# Substitutions in an antibody Fv against FlgC

The target is the bacterial flagellar basal-body rod protein FlgC.

Target sequence (residues unprefixed): MSMIKGFGILSSGMSAQRARLDLVGSNLANANTTRTQEGGPYQRRVAVFEAQGADDEPAGVSLSEVRLDQNPGPMVYDPSHPDADADGMVHMPNVNVVEEMVDMMTAARSFEANTQAFQTLRDMVAQAINIGR

Starting Fv (heavy chain H: and light chain L:, each numbered sequentially): VH: EVQLVQSGPELKKPGASVKVSCKASGYDFTESLLNWVRQAPGQGLEWMGWILVGLSKPTYADDFKGRFVFSLDTSVSTAYLQISSLKAEDTAVYYCERMFGPYNWGQGTLVTVSS VL: DIQVTQSPSSLSASVGDRVTITCITSTDFVFLLNWYQQKPGKVPKLLISGVSNLQPGVPSRFSGSGSGTDFTLTISSLQPEDVATYYCLQWLVFGSTFGQGTKVEIK

This is the structural model for those sequences.
């Protein structure tokens, strides 16, 4: 793999993991959001990524879409809640905190690893330039 | 009704240990993250760390690595903070907080360390 | 290491005044910025999660904004019941940090 191509692949991997982190952060921030502007509870966001480039010349990863998780969230009986329905039930976001935390820790670990690999590659290029001087 | 009920106040001598409890009710205890927060008299809030209940995985702030231990008993939906080798500067109110989903705070537990 | 600077440390304002409290983070890699209210002798209460998400039952005079490293809690029209100490909490993937607090009083 050429050094220039290596930078492209690592950079796209870092961007993909940062996008995943941002969506998990949004899901966690809205784990208690019972009413959105569209009405109803916050729906979990899921990032969808695609590999880029030809089969014999990969060019990285890009975000292809953000999906809304259509599964219903839990219902909680709380008739005094401002968003309680006629039966006293509050419709909660479909955000599972433990699953989101695991996804966040996994994405953060991958982002850190890609960042270190990118820094190592950059340092190798800098050393190669200095040797030729 | 979502509730976090903490154990009562403690008066201890330096060098002793204390175990503060935080009992949860009204939600799925295993699908939560619990913060531990300290507030010394007249001071601000200080984040001590959290425990991710479903994985029994604690994370500690740097200043609380060592003498402070988070643990769980999921059979009784209870989280624990154990402080060993108590010092006078450990005198504070200790809170548990559920973070994410329905946020809630325990009522606080005053720990007083005095000769 | 992650640092949060909250300002001012205290303020005194009249009923009806607009009040602004600021938190500055040491990094722009912030996932959540929460605002808490603690009235004298009471347990803290979450007002705003994730920069701007007002919690159920919190009066609409409270709002949060910000991006990057600069975050603001605003009380559009201060009321007597808003006398409290306000804290921001910066939350990152592997830890959290409270601001030092802002004591709000009525003059």
């Amino acid at each position: 793999m050429s050094m220039i191509k290596g930078f492209g692949i690592l950079s796209s991997g870092m961007s993909a993991q940062r996008a995943r982190l941002d969506l998990v952060g949004s899901n966690l921030a809205n784990a208690n959001t019972t009413r959105t502007q569209e009405g109803g509870p916050y729906q979990r966001r899921v990032a969808v990524f695609e590999a880029q480039g030809a089969d014999d010349e990969p060019a990285g990863v890009s975000l292809s879409e953000v999906r809304l998780d259509q599964n219903p969230g839990p219902m909680v009986y709380d008739p005094s809640h401002p968003d309680a329905d006629a039966d006293g039930m509050v419709h909660m976001p479909n955000v599972n905190v433990v699953e989101e935390m695991v996804d966040m820790m996994t994405a953060a670990r991958s982002f850190e690893a890609n960042t270190q690999a990118f820094q190592t590659l950059r340092d190798m290029v800098a050393q190669a330039i200095n040797i030729g001087r | 009704e979502v509730q976090l009920v903490q154990s009562g106040p403690e008066l201890k001598k330096p060098g002793a240990s204390v175990k503060v409890s935080c009992k949860a009710s009204g939600y799925d205890f295993t699908e939560s993250l619990l913060n531990w927060v300290r507030q010394a008299p007249g001071q601000g809030l200080e984040w001590m760390g959290w425990i991710l209940v479903g994985l029994s995985k604690p994370t500690y702030a740097d200043d609380f690595k060592g003498r402070f231990v988070f643990s769980l008993d999921t059979s009784v939906s209870t989280a624990y903070l154990q402080i060993s080798s108590l010092k006078a500067e450990d005198t504070a109110v200790y809170y548990c907080e559920r973070m994410f989903g329905p946020y809630n705070w325990g009522q606080g537990t005053l720990v007083t360390v005095s000769s | 290491d992650i640092q949060v600077t909250q300002s001012p440390s205290s303020l005194s304002a009249s009923v009806g005044d607009r009040v602004t409290i600021t938190c500055i983070t040491s990094t722009d890699f912030v996932f959540l910025l929460n605002w808490y209210q603690q009235k004298p002798g009471k347990v803290p209460k979450l007002l705003i999660s994730g920069v701007s998400n007002l919690q159920p039952g919190v009066p609409s005079r409270f709002s949060g904004s910000g991006s990057g490293t600069d975050f603001t809690l605003t009380i559009s029209s201060l009321q007597p019941e808003d006398v409290a100490t306000y804290y921001c909490l910066q939350w990152l993937v592997f830890g959290s940090t409270f601001g030092q607090g802002t004591k709000v009083e009525i003059k």

Every structure and outcome here is computed, and none comes from a measurement.

## 1. Position L:30

V to F at position L:30 leaves computed binding about the same. Neither side chain makes lasting contact from this CDR-L1 site, so the ring seems to find no use, although L:V93 picks up M105. The parent sequence stays.

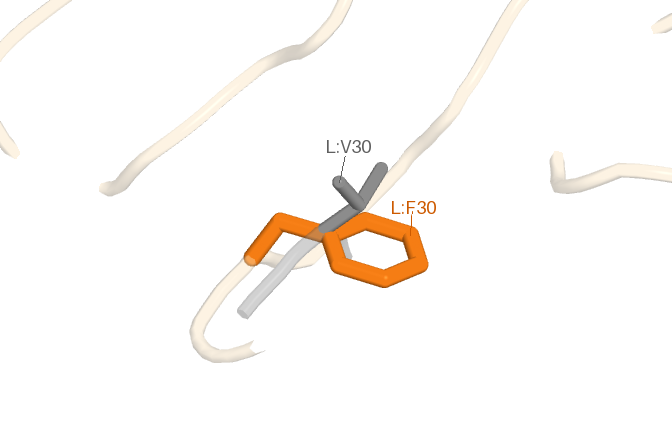
V to F at position L:30, old side chain gray and new orange, with no target residue (blue elsewhere) near enough to draw. In every panel, a dashed line is a polar contact in that particular model; some don't hold up in repeat predictions, and the text doesn't count them.

## 2. Positions H:101 and L:93

With G to L at position H:101 and V to N at position L:93, the mutant is predicted to bind far worse and is dropped. In the parent sequence, H:G101 in CDR-H3 grazes A31, N32 and V97, while L:V93 in CDR-L3 rests against M104 and A108. The mutant cannot be placed reliably. Leucine may crowd a tight spot, or polar asparagine may suit the nonpolar patch poorly.

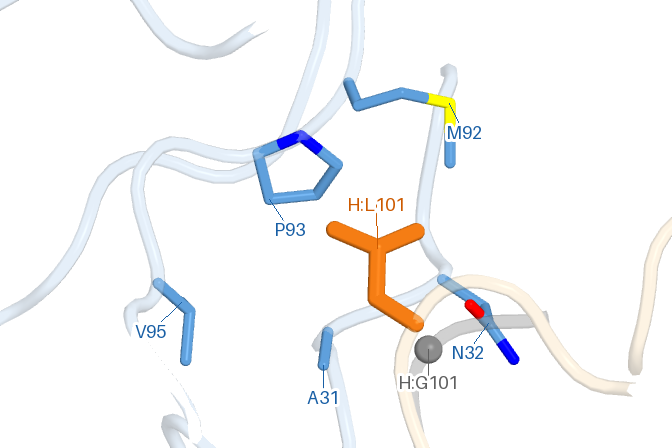
G to L at position H:101, with target A31, N32, M92, P93 and V95.

## 3. Position L:30

V to K at position L:30 is predicted to improve binding. Where valine had no stable partner, lysine just reaches R18 and D22, and attraction to the acidic D22 is a plausible reason. L:V93 gains M105, while three contacts disappear: L:F31 with L21, L:L32 with A29, and L:W91 with M101. L:K30 joins the parent sequence.

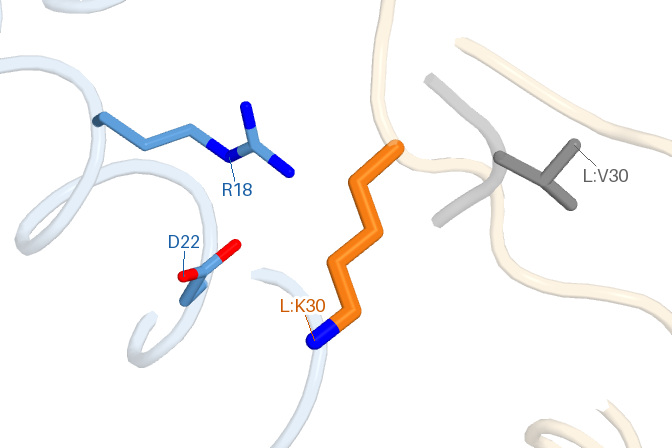
V to K at position L:30, with target R18 and D22.

## 4. Positions H:102 and L:91

P to W at position H:102 plus W to F at position L:91 is predicted to be harmless, but offers no gain and is not kept. H:W102 retains proline's contact with M92 and adds H81. The smaller ring at L:91 holds M104 and trades L28 for M101. Nearby, L:L32 settles against L28 and A29, and L:N53 replaces L:S49 in hydrogen bonding to the A29 backbone.

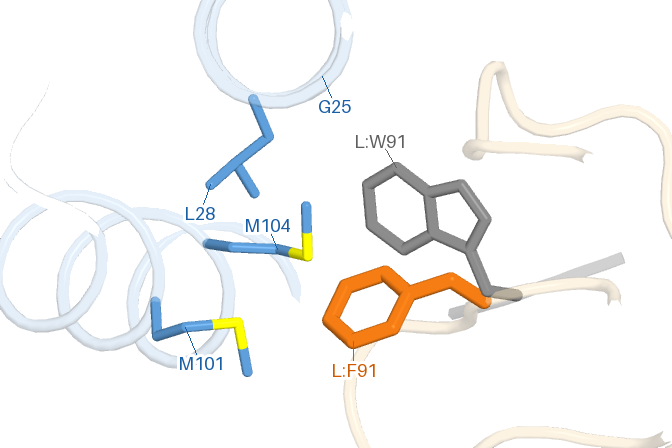
W to F at position L:91, with target G25, L28, M101 and M104.

## 5. Positions H:52 and H:101

After L to D at position H:52 and G to T at position H:101, computed binding goes down sharply, and both are discarded. H:L52 in CDR-H2 normally covers V98 and M101, and the H:G101 backbone hydrogen bonds to N32. No trustworthy complex emerges for the mutant. Burying a charge against nonpolar residues could be costly, as could forcing a branched side chain into a glycine site.

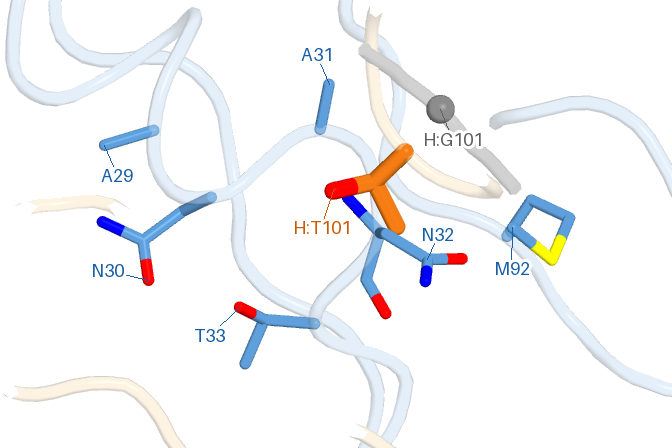
G to T at position H:101, overlaid on the parent sequence's pose, with target A29 through T33 and M92.

## 6. Positions H:52 and H:54

L to F at position H:52 with G to K at position H:54 is predicted to be neutral. Phenylalanine extends the V98 and M101 contact to V102 and M105, and lysine leans on V98, which glycine only brushed. H:F100 gains M101 as H:W50 loses it. The wider coverage brings no evident benefit, so the parent sequence stands.

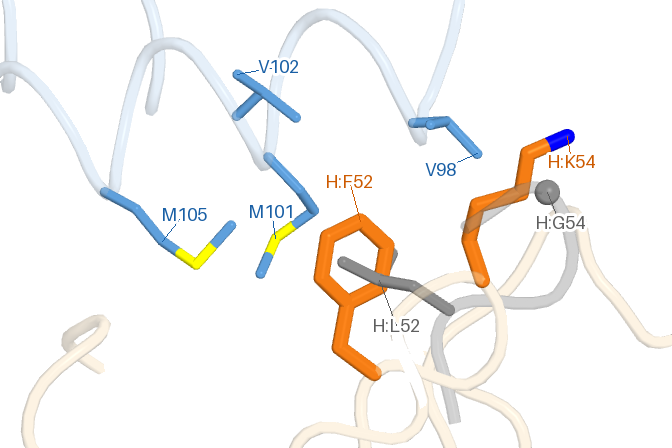
L to F at position H:52 and G to K at position H:54, with target V98, M101, V102 and M105.

## 7. Position H:52

L to G at position H:52 is predicted to impair binding. Removing the side chain removes its contacts with V98 and M101, suggesting that this hydrophobic stretch of helix needs nonpolar cover. Leucine stays.

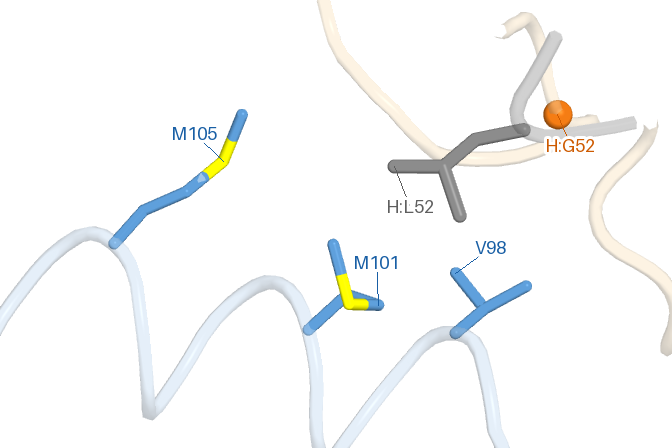
L to G at position H:52, with target V98, M101 and M105.

## 8. Position H:32

S to D at position H:32 makes little difference to computed binding. Serine in CDR-H1 skims V98, and aspartate skims V97 and V98, probably too lightly for its charge to be buried. Serine is retained.

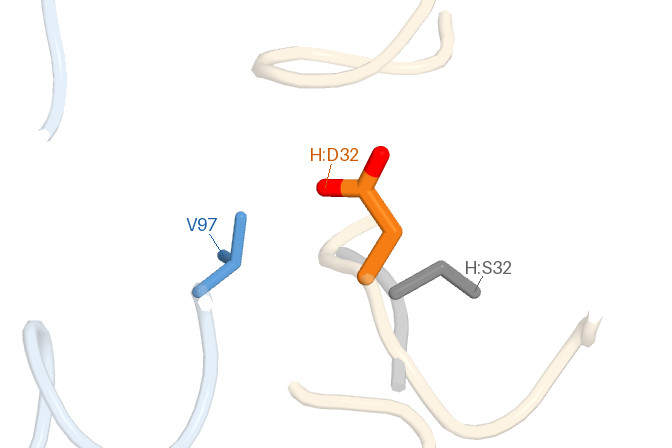
S to D at position H:32, with target V97.

## 9. Positions H:28 and L:92

D to N at position H:28 together with L to F at position L:92 is favored by the calculation, and both carry forward. H:28 has no persistent target contact either way. At L:92, where leucine had none, phenylalanine lies against L21, M104 and A108, bridging two helical segments. H:E31 also gains packing against N96. The ring is the likelier contributor, but this pair alone cannot establish that.

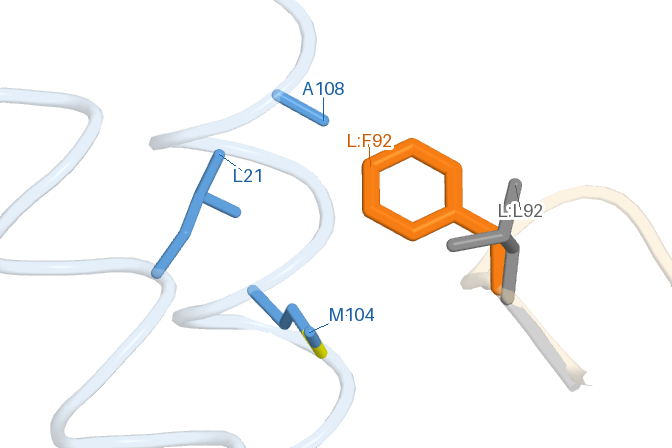
L to F at position L:92, with target L21, M104 and A108.

## 10. Position H:102

P to Y at position H:102 is predicted to bind about as well as the parent sequence and is not adopted. Tyrosine keeps M92, adds V76 and hydrogen bonds to D78, while L:F31 loses D22. Stripping water from the polar groups may offset the new bond.

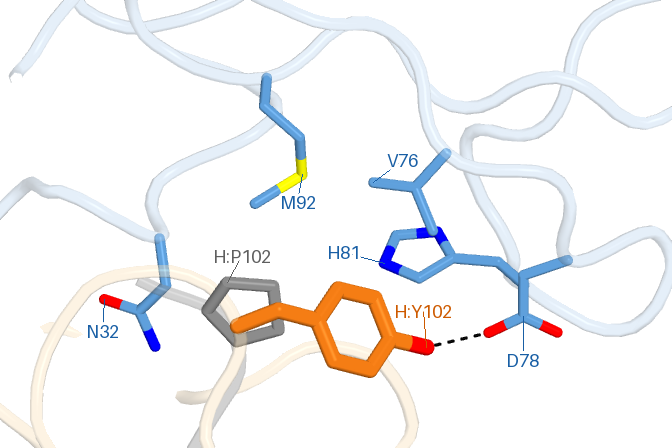
P to Y at position H:102, with target N32, V76, D78, H81 and M92.

## 11. Positions L:91 and L:93

W to L at position L:91 combined with V to K at position L:93 is predicted to be very harmful. Leucine gives up tryptophan's hold on L28 and M104. Lysine leaves valine's patch of M101, M104 and M105 for a salt bridge with E112. The Fv shifts, separating H:L52 from V98 and L:D28 from R18. The new charge pair apparently cannot replace the hydrophobic packing, though neither substitution can be blamed alone. Both are rejected.

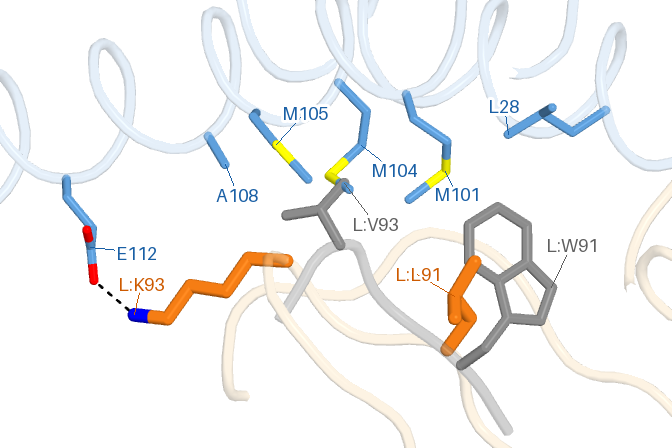
W to L at position L:91 and V to K at position L:93, with target L28, M101, M104, M105, A108 and E112.

## 12. Position L:92

F to L at position L:92 is disfavored by the calculation. Its contacts with L21, M104 and A108 vanish, as does the packing of H:E31 against N96. Because H:N28 remains, this reversal points to phenylalanine as the source of the gain in mutant 9. L:F92 stays.

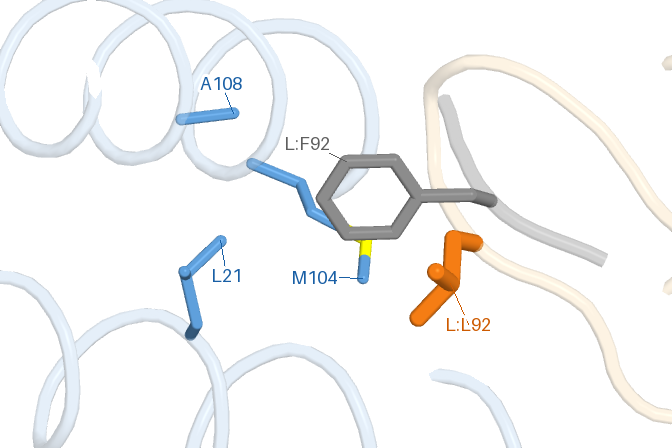
F to L at position L:92, with target L21, M104 and A108.

## 13. Positions H:31 and L:92

E to R at position H:31 and F to G at position L:92 leave predicted binding roughly level. Arginine still touches N96 but lacks glutamate's hydrogen bond. Glycine surrenders the ring's contacts and merely grazes M101, while L:D28 loses R18 and L:V93 loses M101. Given mutant 12, the contacts do not explain this result. Neither substitution is kept.

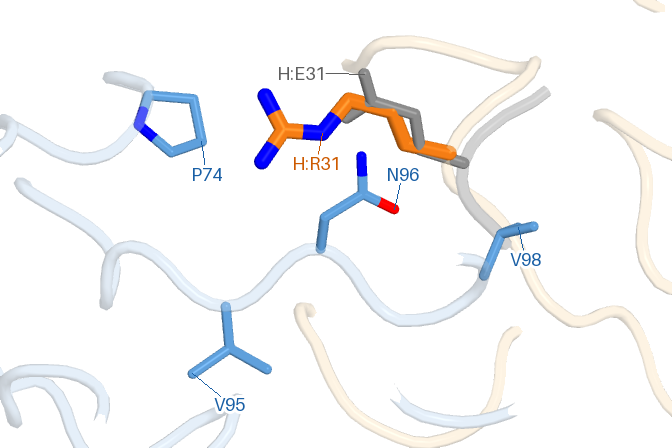
E to R at position H:31, with target P74, V95, N96 and V98.

## 14. Position L:56

P to N at position L:56 is predicted to be harmless, without helping. Proline in CDR-L2 sits against H81 and P82, whereas asparagine hardly reaches H81. H:P102 also loses M92, and L:F31 loses D22. These contacts appear dispensable, but the parent sequence keeps proline.

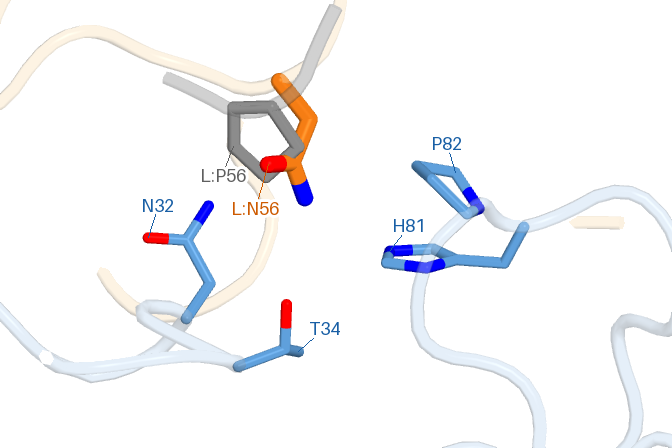
P to N at position L:56, with target N32, T34, H81 and P82.

## 15. Position H:26

With G to Y at position H:26, computed binding is essentially unchanged. Glycine lightly touches V76, and tyrosine finds no regular partner. H:Y27 gains P74, while H:L52 loses V98 and L:P56 loses H81, changes that may cancel. Glycine remains.

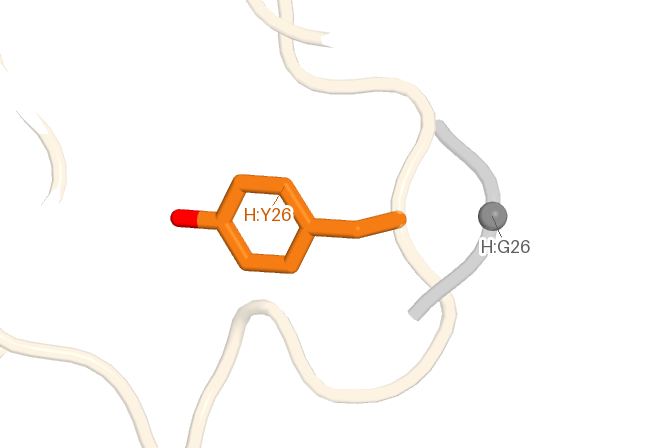
G to Y at position H:26, with no target residue near enough to draw.

## 16. Position L:51

V to A at position L:51 is predicted to be helpful and enters the parent sequence. Neither residue engages the target from this CDR-L2 site, so the effect is presumably indirect. L:K30 now presses against D22 and R18, despite sharing the latter's charge. Meanwhile R18 loses its salt bridge and backbone hydrogen bond with L:D28, and its packing with L:F29. A smaller side chain may let CDR-L1 resettle, but these mixed changes offer no clear explanation.

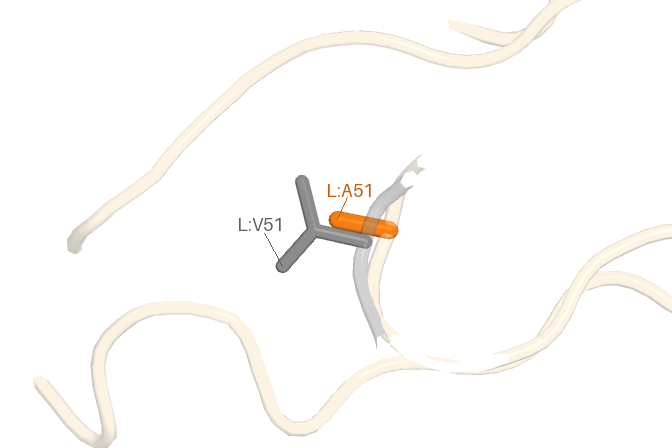
V to A at position L:51, with no target residue near enough to draw.

## 17. Positions L:32 and L:53

Carrying L to Y at position L:32 and N to S at position L:53, this mutant is predicted to bind worse and is set aside. Tyrosine keeps leucine's G25 contact, adds L21 and M104, and hydrogen bonds to the L21 and G25 backbones. Serine preserves asparagine's bond to N30 but not that to the A29 backbone. L:D28 and L:F29 recover R18, yet H:V2 loses V76, H:E31 loses N96 and H:L55 loses V98. Light-chain gains may come at the heavy chain's expense, with either substitution potentially responsible.

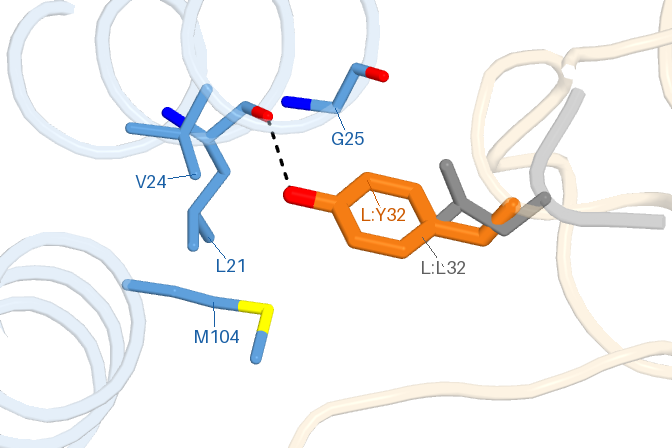
L to Y at position L:32, with target L21, V24, G25 and M104.

## What the predictions favor against FlgC

The best design combines H:N28, L:K30, L:A51 and L:F92. Its interface is confidently modelled, and it is predicted to bind far better than the starting Fv.

Final sequence: VH: EVQLVQSGPELKKPGASVKVSCKASGYNFTESLLNWVRQAPGQGLEWMGWILVGLSKPTYADDFKGRFVFSLDTSVSTAYLQISSLKAEDTAVYYCERMFGPYNWGQGTLVTVSS VL: DIQVTQSPSSLSASVGDRVTITCITSTDFKFLLNWYQQKPGKVPKLLISGASNLQPGVPSRFSGSGSGTDFTLTISSLQPEDVATYYCLQWFVFGSTFGQGTKVEIK

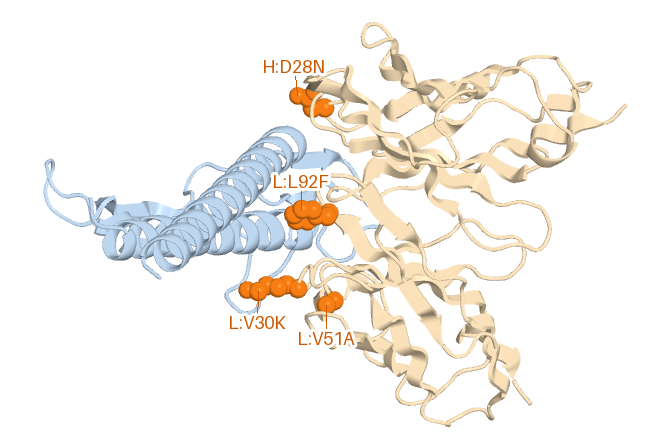
The final complex, target pale blue and binder pale orange, with side chains that differ from the start as orange spheres.

The predictions favor hydrophobic cover over the target helix from V97 to A108 and neighboring L21 and L28. H:L33, H:W50, H:L52 and H:F100 gather around M101, while L:W91, L:F92 and L:V93 surround M104. H:52 suits a substantial nonpolar residue, L:91 apparently an aromatic one, and L:93 probably a compact hydrophobe. At L:92, phenylalanine beats leucine, although glycine is tolerated alongside H:R31.

Around that core, the calculation prefers lysine at L:30, which ends up in a salt bridge with D22, and alanine over valine at L:51. L:S49, L:N53 and L:Q55 supply hydrogen bonds to A29, N30 and N32.

The predictions argue against stripping the H:52 side chain. On evidence from paired substitutions only, they also discourage enlarging H:G101, putting polar or charged residues at H:52 or L:93, removing the L:91 ring, and combining L:Y32 with L:S53. Extra contacts alone, as at H:102, do not ensure better predicted binding.